Q: How does a small protein cover a surface that is greasy in the middle but ringed by charges and exposed backbone? Oily side chains must bury the center without stranding the polar groups around it. The target is a bacterial cytochrome C, and the binder is a 91-residue minibinder with three helices.

Target sequence: MMKRFLLAVTILTGLSMATEHKVTYPKEYRTWTHVKSMVINDAHSLSDPFEGMHHIYANTKAMDGLKKQDYKNGATFVFDLLSAERSKEATVEGERKFVGVMEYNNTKYPKTGNWGFEAFAGDSTDKRVVKDSGVSCFQCHVAVEKKSYVFSEYRK

Starting binder sequence: DELSEEDIEELEKYMMKFIMSLMKIRMDFDPEESFKKLIKYFRRVLKLINGDDDVLDNLTDEEILELAEEFMKEFQERFKYAIKKYMKDIF

A model of the two together, with the target as the first chain:
Amino acid sequence: MMKRFLLAVTILTGLSMATEHKVTYPKEYRTWTHVKSMVINDAHSLSDPFEGMHHIYANTKAMDGLKKQDYKNGATFVFDLLSAERSKEATVEGERKFVGVMEYNNTKYPKTGNWGFEAFAGDSTDKRVVKDSGVSCFQCHVAVEKKSYVFSEYRK
Amino acid sequence: DELSEEDIEELEKYMMKFIMSLMKIRMDFDPEESFKKLIKYFRRVLKLINGDDDVLDNLTDEEILELAEEFMKEFQERFKYAIKKYMKDIF
Repeated sequence: MMKRFLLAVTILTGLSMATEHKVTYPKEYRTWTHVKSMVINDAHSLSDPFEGMHHIYANTKAMDGLKKQDYKNGATFVFDLLSAERSKEATVEGERKFVGVMEYNNTKYPKTGNWGFEAFAGDSTDKRVVKDSGVSCFQCHVAVEKKSYVFSEYRK
Repeated sequence: DELSEEDIEELEKYMMKFIMSLMKIRMDFDPEESFKKLIKYFRRVLKLINGDDDVLDNLTDEEILELAEEFMKEFQERFKYAIKKYMKDIF
């Protein structure tokens, strides 16, 4: 059972396994430009694992890329996901679940559309979650290839 | 046969749950639990497509995985559409 499934998945991902380059933890990302926020409730199809309150941040290069639809090396987006603690009166941030990162670099990440994908668990700056060099992350992002694999849009 | 708009939306949601479970197996998220969810969600996809069918209920997890692999190949564009629809504004 697992052997056939693992073999099929390995075949699909084995051609793009390049593990030498690591995505940099986005130091001080909370000082970057806020792009958007969203609360994902448990009824959402993506609630596992994305349930919670998230904020997207972009450094200067990523903001320029959003505006021009043309990214330069070092452009970085952050997906900062926290639990959403709901009460009758408010929904507030809870504990951080993970910090997702997309880092553009056309020499480091050519096999995943020039984007490195990583996630850091909780508040950790070094506990990496992505184990397949971002290939599984990229497979979903292919759906927006025409937007350079970025789902977010520029908002004035 | 003919799916209502509500059934199509439910199908798309379970297709997305299936994809997320597949991704989680490749990440450092409880792979045993993610595998159980992967099977659960694809059984739901089959039920929505074919209706309640005792043959589908009796399939093994291995047979479900084989059908899932064939389904992903045959319906790539529908997966791409669902991804666009449900991943909007997340990254």

What does each side bring?

A: The target's center includes I40, L46, F50, F79 and F151, with C140 and A143 on a nearby helix. Around it lie K36, D48, K131 and D132. The binder covers this site with helix 1, helix 3 and its C-terminal tail, while K37 reaches in from helix 2. The structures are computed, and each effect described here comes from how a structure prediction model rates the interface, not from a measurement.

Q: The first step is M27N, near the end of helix 1. What does it do?

A: It is predicted to improve binding, so N27 joins the working design. M27 packs against the target's V130. N27 instead forms side-chain hydrogen bonds to the backbone of K131 and D132, and another to S136. A polar amide probably suits this edge better than an oily chain does.

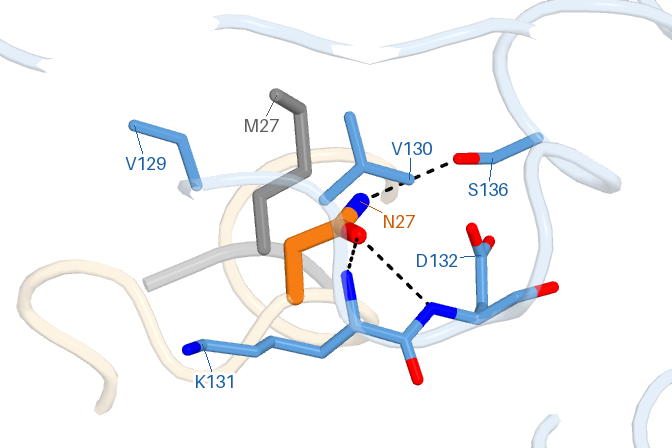
The M27N substitution, with the old side chain in gray, the new one in orange and the target's V129, V130, K131, D132 and S136 in blue. Dashes in these pictures mark polar contacts in a single prediction; the text follows the consensus of the predictions, so the two can differ.

Q: Next come three substitutions together: M20A on helix 1, I83A on helix 3 and F91I at the C-terminus.

A: The modelled interaction gets stronger, and all three are carried forward. M20 packs on the target's L46 and P49, and I83 on C140, A143 and F151; the alanines keep only light contact there. I91 gives up F50 and F151 but still packs on F79, adds H141 and keeps its backbone pairing with S152. Elsewhere, the binder's I19 gains C140 and K80 gains V142 and A143. Perhaps smaller side chains let these neighbors settle closer, but the step can't say which substitution helps.

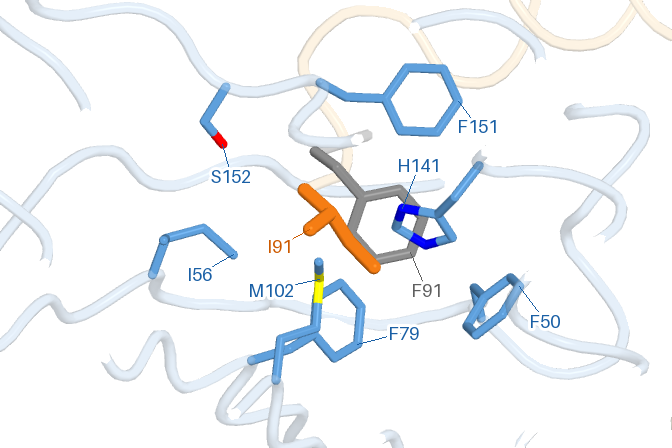
The F91I substitution, with the target's F50, I56, F79, M102, H141, F151 and S152.

Q: On that design, what about M16I on helix 1 + M87A on helix 3 + I90M in the tail?

A: The modelled interaction gets weaker, and the working design stays as it is. I16 still packs on the target's L46 and adds S45. M90 adds F50 to I90's contacts with I40, L46 and F79, and its backbone bonds to S152 rather than H54. A87, however, keeps only F151, where M87 also covers L46 and C140. That lost oily surface is a plausible cost, though the three changes are not separated.

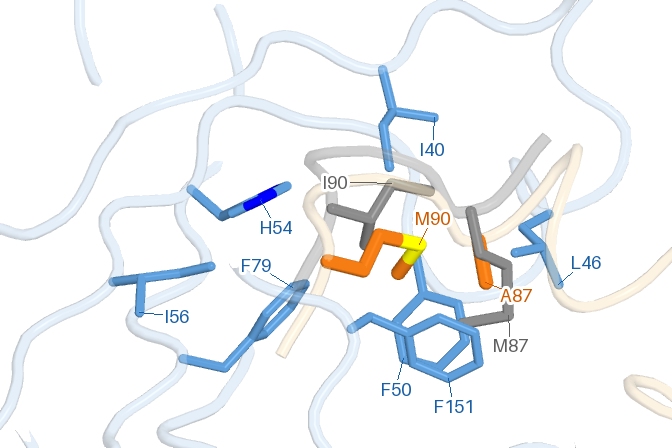
The I90M and M87A substitutions, with the target's I40, L46, F50, H54, I56, F79 and F151.

Q: Then R26K, on helix 1, is paired with K37V, on helix 2.

A: Binding is predicted to be badly impaired, and the pair is dropped. In the working design, R26 hydrogen-bonds to the target's Q139 and K37 forms a salt bridge with D48. With both changed, the model no longer places the binder reliably, so there are no new contacts to compare. Valine has no charge to offer D48, which may matter here, but R26K could contribute too.

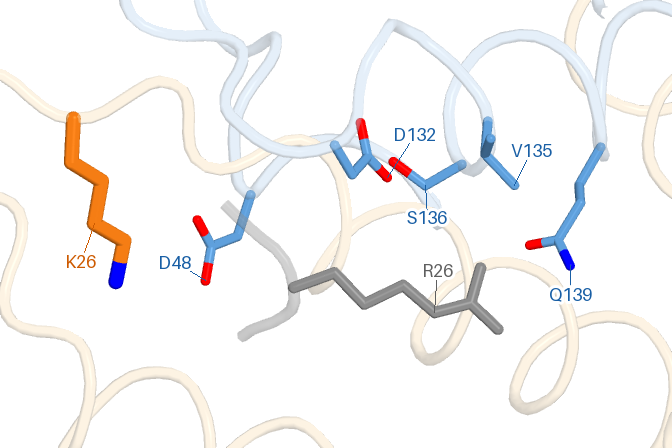
The R26K substitution laid onto the earlier design's pose, with the target's D48, D132, V135, S136 and Q139.

Q: What happens with M72Q + K80F, both on helix 3, + D89P in the tail?

A: The modelled interaction gets much weaker, so the working design is kept. Q72 loses M72's slight contact with the target's Q139. F80 still packs on V142 and A143, but without lysine's charge. P89 keeps the backbone hydrogen bond to K36 and even adds M38, while I19 loses C140. These modest differences don't explain so large a drop.

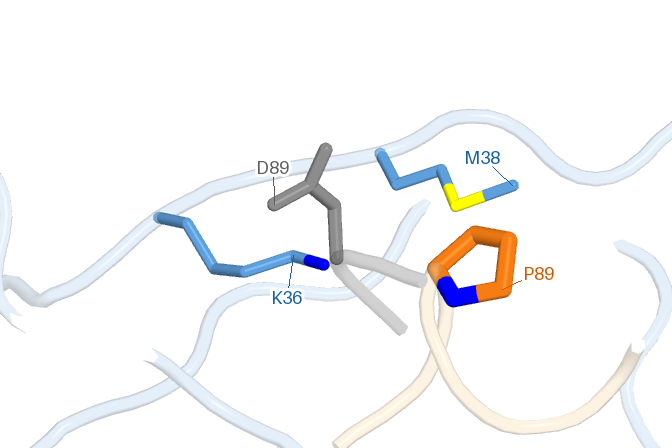
The D89P substitution, with the target's K36 and M38.

Q: The next pair is A83N on helix 3 + I91M at the C-terminus.

A: It is predicted to impair binding severely, and neither change is kept. The binder shifts on the target. N83 now packs on C140, while M91 stays on F79 and reaches G100, V101 and M102, its backbone bonding to H141 and F151 instead of S152. The shift also costs I19 its contact with C140, K80 its contact with V142 and D89 its backbone bond to K36. A polar amide may fit poorly beside C140, but I91M is an equally open suspect.

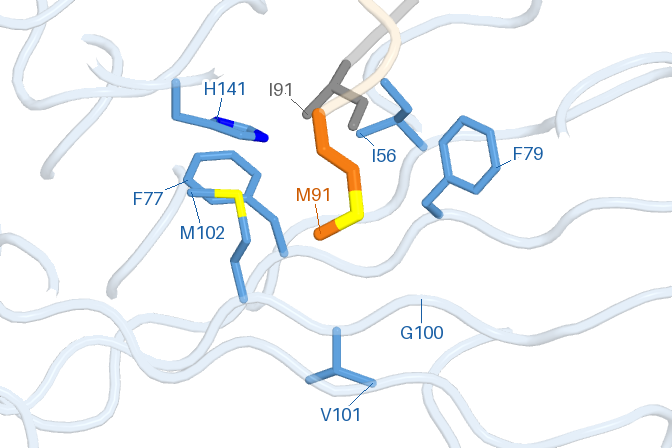
The I91M substitution, with the target's I56, F77, F79, G100, V101, M102 and H141.

Q: Now E69D, on helix 3, is joined with I90M, seen earlier in a different combination.

A: This time the modelled interaction gets stronger, and both substitutions enter the working design. Neither E69 nor D69 holds a steady contact with the target. M90 keeps I40, L46 and F79, adds F50, and trades a backbone bond to H54 for one to S152. Methionine's long, flexible chain probably helps it reach F50. That makes M90 the likelier source of the gain, without proving it. New contacts also form between the binder's E2, L3 and L11 and the target's first two residues.

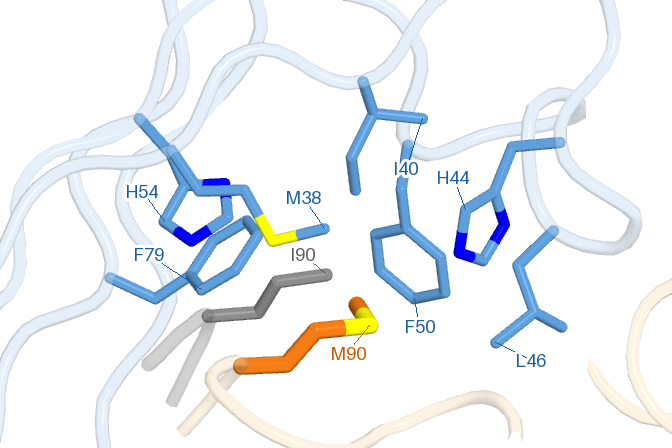
The I90M substitution, with the target's M38, I40, H44, L46, F50, H54 and F79.

Q: Does L11W on helix 1 + F75N on helix 3 change the picture?

A: Hardly: predicted binding is about level, and the working design stands. L11 packs on the target's M2, and F75 on M2, K3 and F5; both replacements lose those contacts. Elsewhere, the binder's own F79 gains C140. The simplest inference is that contacts with the target's first few residues add little here, although opposing effects could cancel.

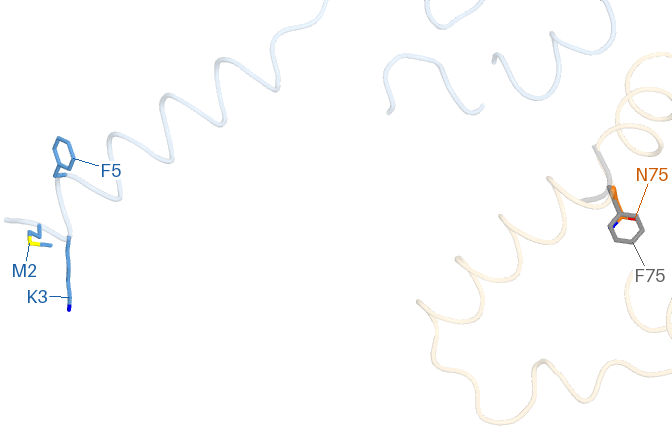
The F75N substitution, with the target's M2, K3 and F5.

Q: And L67Y + K80R, both on helix 3?

A: Again there is no real change in the modelled interaction, and the pair is not adopted. Y67 loses L67's contact with the target's F5. R80 still packs on V142 and A143, as K80 does, and like lysine it is long and positively charged, which may be why it is tolerated. I91 gains a backbone bond to S152, while I19 loses Q139.

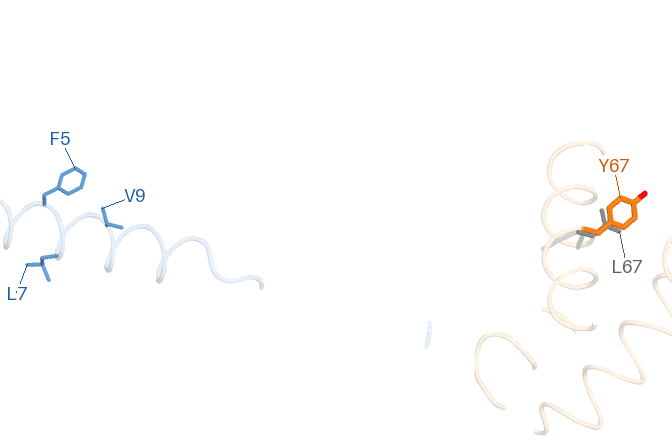
The L67Y substitution, with the target's F5, L7 and V9.

Q: The following step combines N50E on helix 2 with F71Y and K80L on helix 3.

A: The modelled interaction gets much weaker, and the working design is unchanged. N50 hydrogen-bonds to the target's R4 and F5, F71 packs on F5, and K80 packs on V142 and A143. With all three replaced, the model finds no dependable placement. Leucine removes the positive charge that K80R retains, a possible factor, but N50E and F71Y may matter as much.

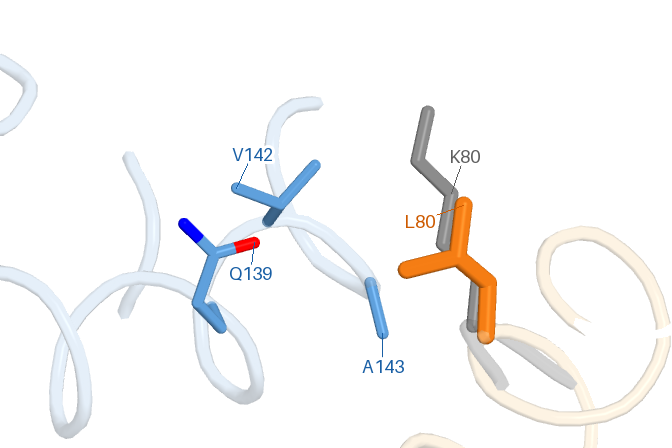
The K80L substitution, with the target's Q139, V142 and A143.

Q: What about K84R on helix 3 + D89G in the tail?

A: The pair is predicted to improve binding, and both changes go forward. K84 only grazes the target's A143, V144 and F151. R84 packs on A143, and its side chain hydrogen-bonds to that residue's backbone, a role that suits arginine's broad polar end. G89 loses D89's packing on K36 but keeps the backbone bond, and M90 now pairs with S152 through a second backbone bond. The contacts of E2, L3 and L11 disappear, yet the prediction still improves. The two substitutions are not tested apart.

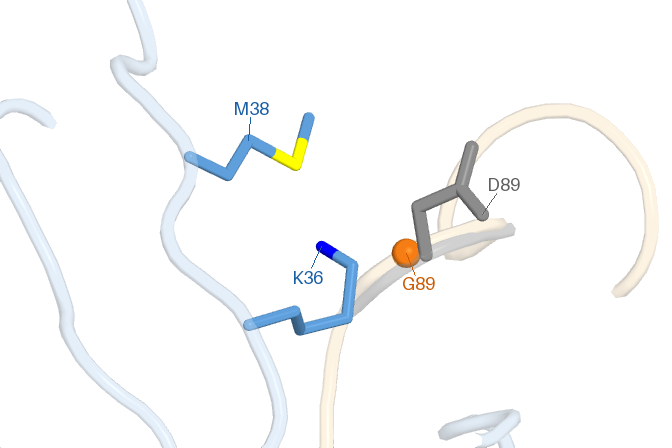
The D89G substitution, with the target's K36 and M38.

Q: I19L, on helix 1, comes alone. Does so small a change matter?

A: It does: the modelled interaction gets weaker, and I19 stays. I19 packs on the target's Q139 and C140, whereas L19 reaches only C140. K80 also loses V142, though R84 gains V144. Both side chains are equally oily, so the difference probably lies in shape.

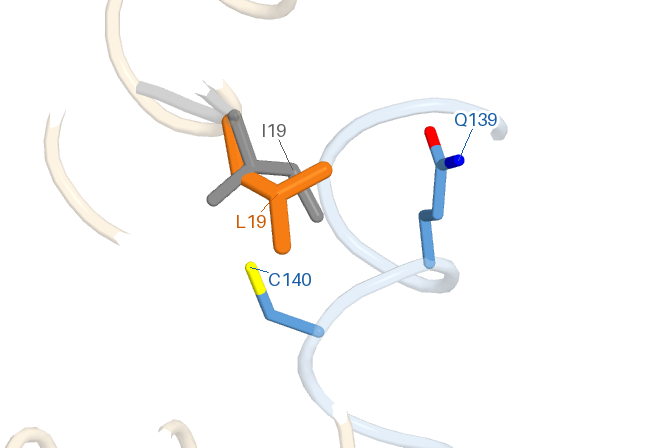
The I19L substitution, with the target's Q139 and C140.

Q: Next is K37R on helix 2 + M72G on helix 3.

A: Binding is predicted to be much impaired, and the pair is set aside. R37 preserves the salt bridge with the target's D48. G72, having no side chain, loses M72's packing on Q139. That missing contact is the visible cost, but it seems small for so large an effect, and K37R is not cleared.

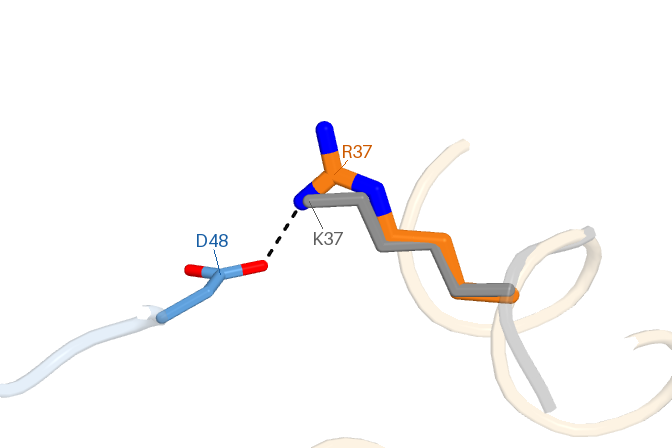
The K37R substitution, with the old binder laid onto the new pose and the target's D48.

Q: K24F, on helix 1, is also tried by itself.

A: The modelled interaction gets much weaker, so K24 remains. F24 still packs on the target's D48 and P49, but the salt bridge with D48 is gone. The binder also shifts, and I19 loses C140 while K80 loses V142. An aromatic ring can cover D48 but cannot answer its charge, which is the likeliest reason.

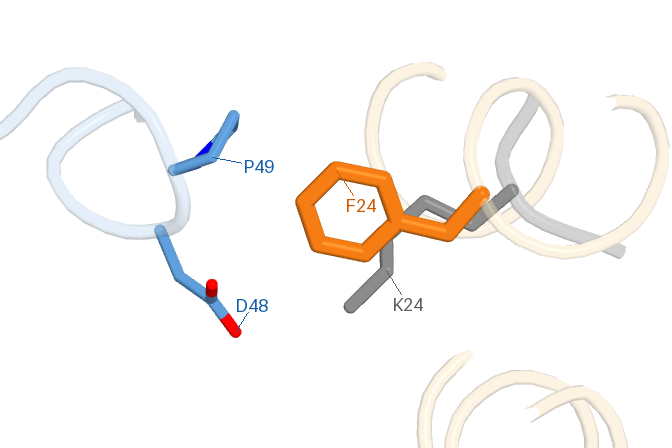
The K24F substitution, with the old binder laid onto the new pose and the target's D48 and P49.

Q: Then K13E + N27S, both on helix 1.

A: This is predicted to impair binding severely, and the working design holds. E13 still packs on the target's S45 despite its reversed charge. S27 loses every hydrogen bond that N27 makes to K131, D132 and S136, and the binder shifts. Serine's shorter side chain may not reach, but K13E could share the blame.

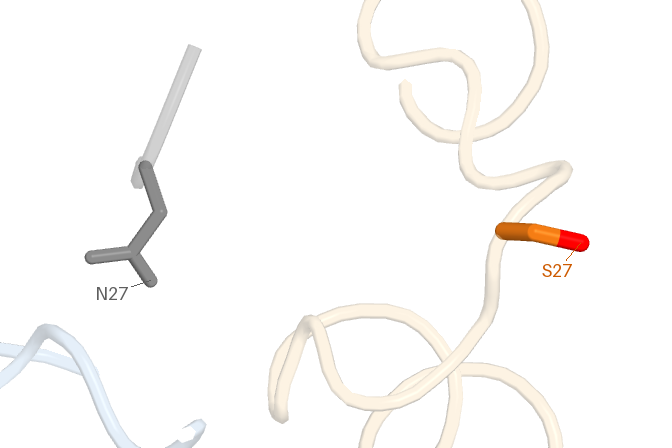
The N27S substitution, with the old binder laid onto the new pose and no target residue close enough to be drawn.

Q: And R84M on helix 3 + M90L in the tail?

A: The modelled interaction gets much weaker, and neither is kept. M84 still packs on the target's A143 but loses the hydrogen bond to its backbone, as expected of an uncharged, oily side chain. L90 loses I40 and one of two backbone bonds to S152, while keeping F50 and F79. R26 gains a salt bridge with D132, which does not make up the difference.

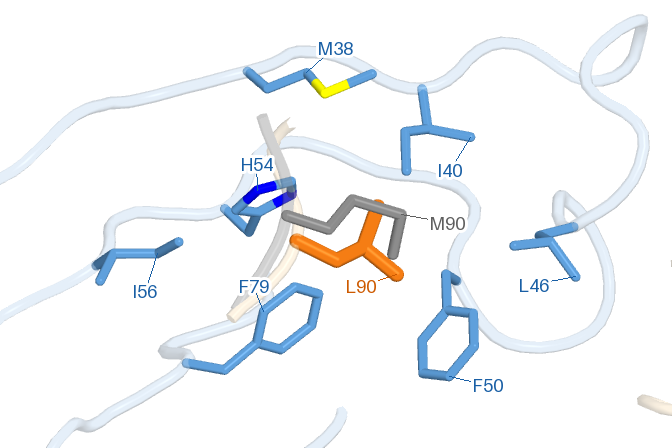
The M90L substitution, with the target's M38, I40, L46, F50, H54, I56 and F79.

Q: With all the steps told, which design is best?

A: It is the working design reached with K84R + D89G, which is predicted to bind far more strongly than the start. It carries M20A, M27N, E69D, I83A, K84R, D89G, I90M and F91I.

Final binder sequence: DELSEEDIEELEKYMMKFIASLMKIRNDFDPEESFKKLIKYFRRVLKLINGDDDVLDNLTDEEILELADEFMKEFQERFKYAARKYMKGMI

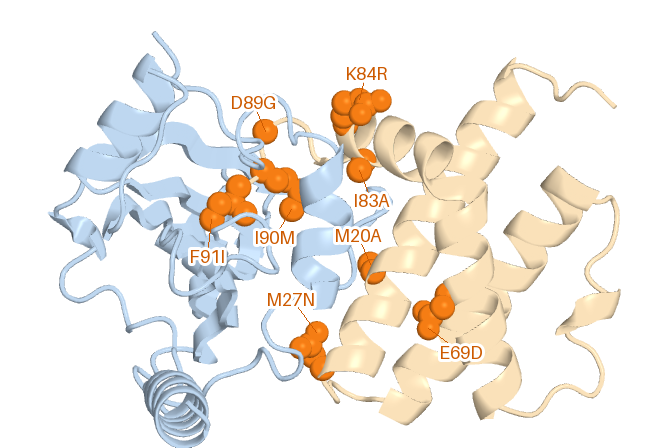
The whole final complex, with the target in pale blue, the binder in pale orange and the side chains that differ from the start as orange spheres.

Q: So what does this target want from a binder?

A: The predictions favor oily side chains of particular shapes over the center. Isoleucine at 19 is preferred to leucine in a direct test. Methionine at 87 and 90, isoleucine at 91 and small alanines at 20 and 83 all belong to the best design, but their support comes from combined steps.

At the rim, they favor matched polarity. Lysine at 24 should face the target's D48, as the single K24F step shows. Keeping lysine at 37 is also prudent, since both replacements sit in much weaker pairs, even though arginine keeps the salt bridge. Asparagine at 27 and arginine at 84 suit exposed backbone. Position 80 accepts lysine or arginine, while phenylalanine and leucine appear only in failing combinations. At 89, glycine keeps the backbone bond to K36.

What to avoid is trading a charge or hydrogen bond at the rim for plain greasy contact. Trimming M72 or M87 also looks risky, though neither is tested alone. Contacts with the target's first few residues deserve less effort: losing several of them leaves the prediction level or better, although the combination containing N50E and F71Y advises some caution there.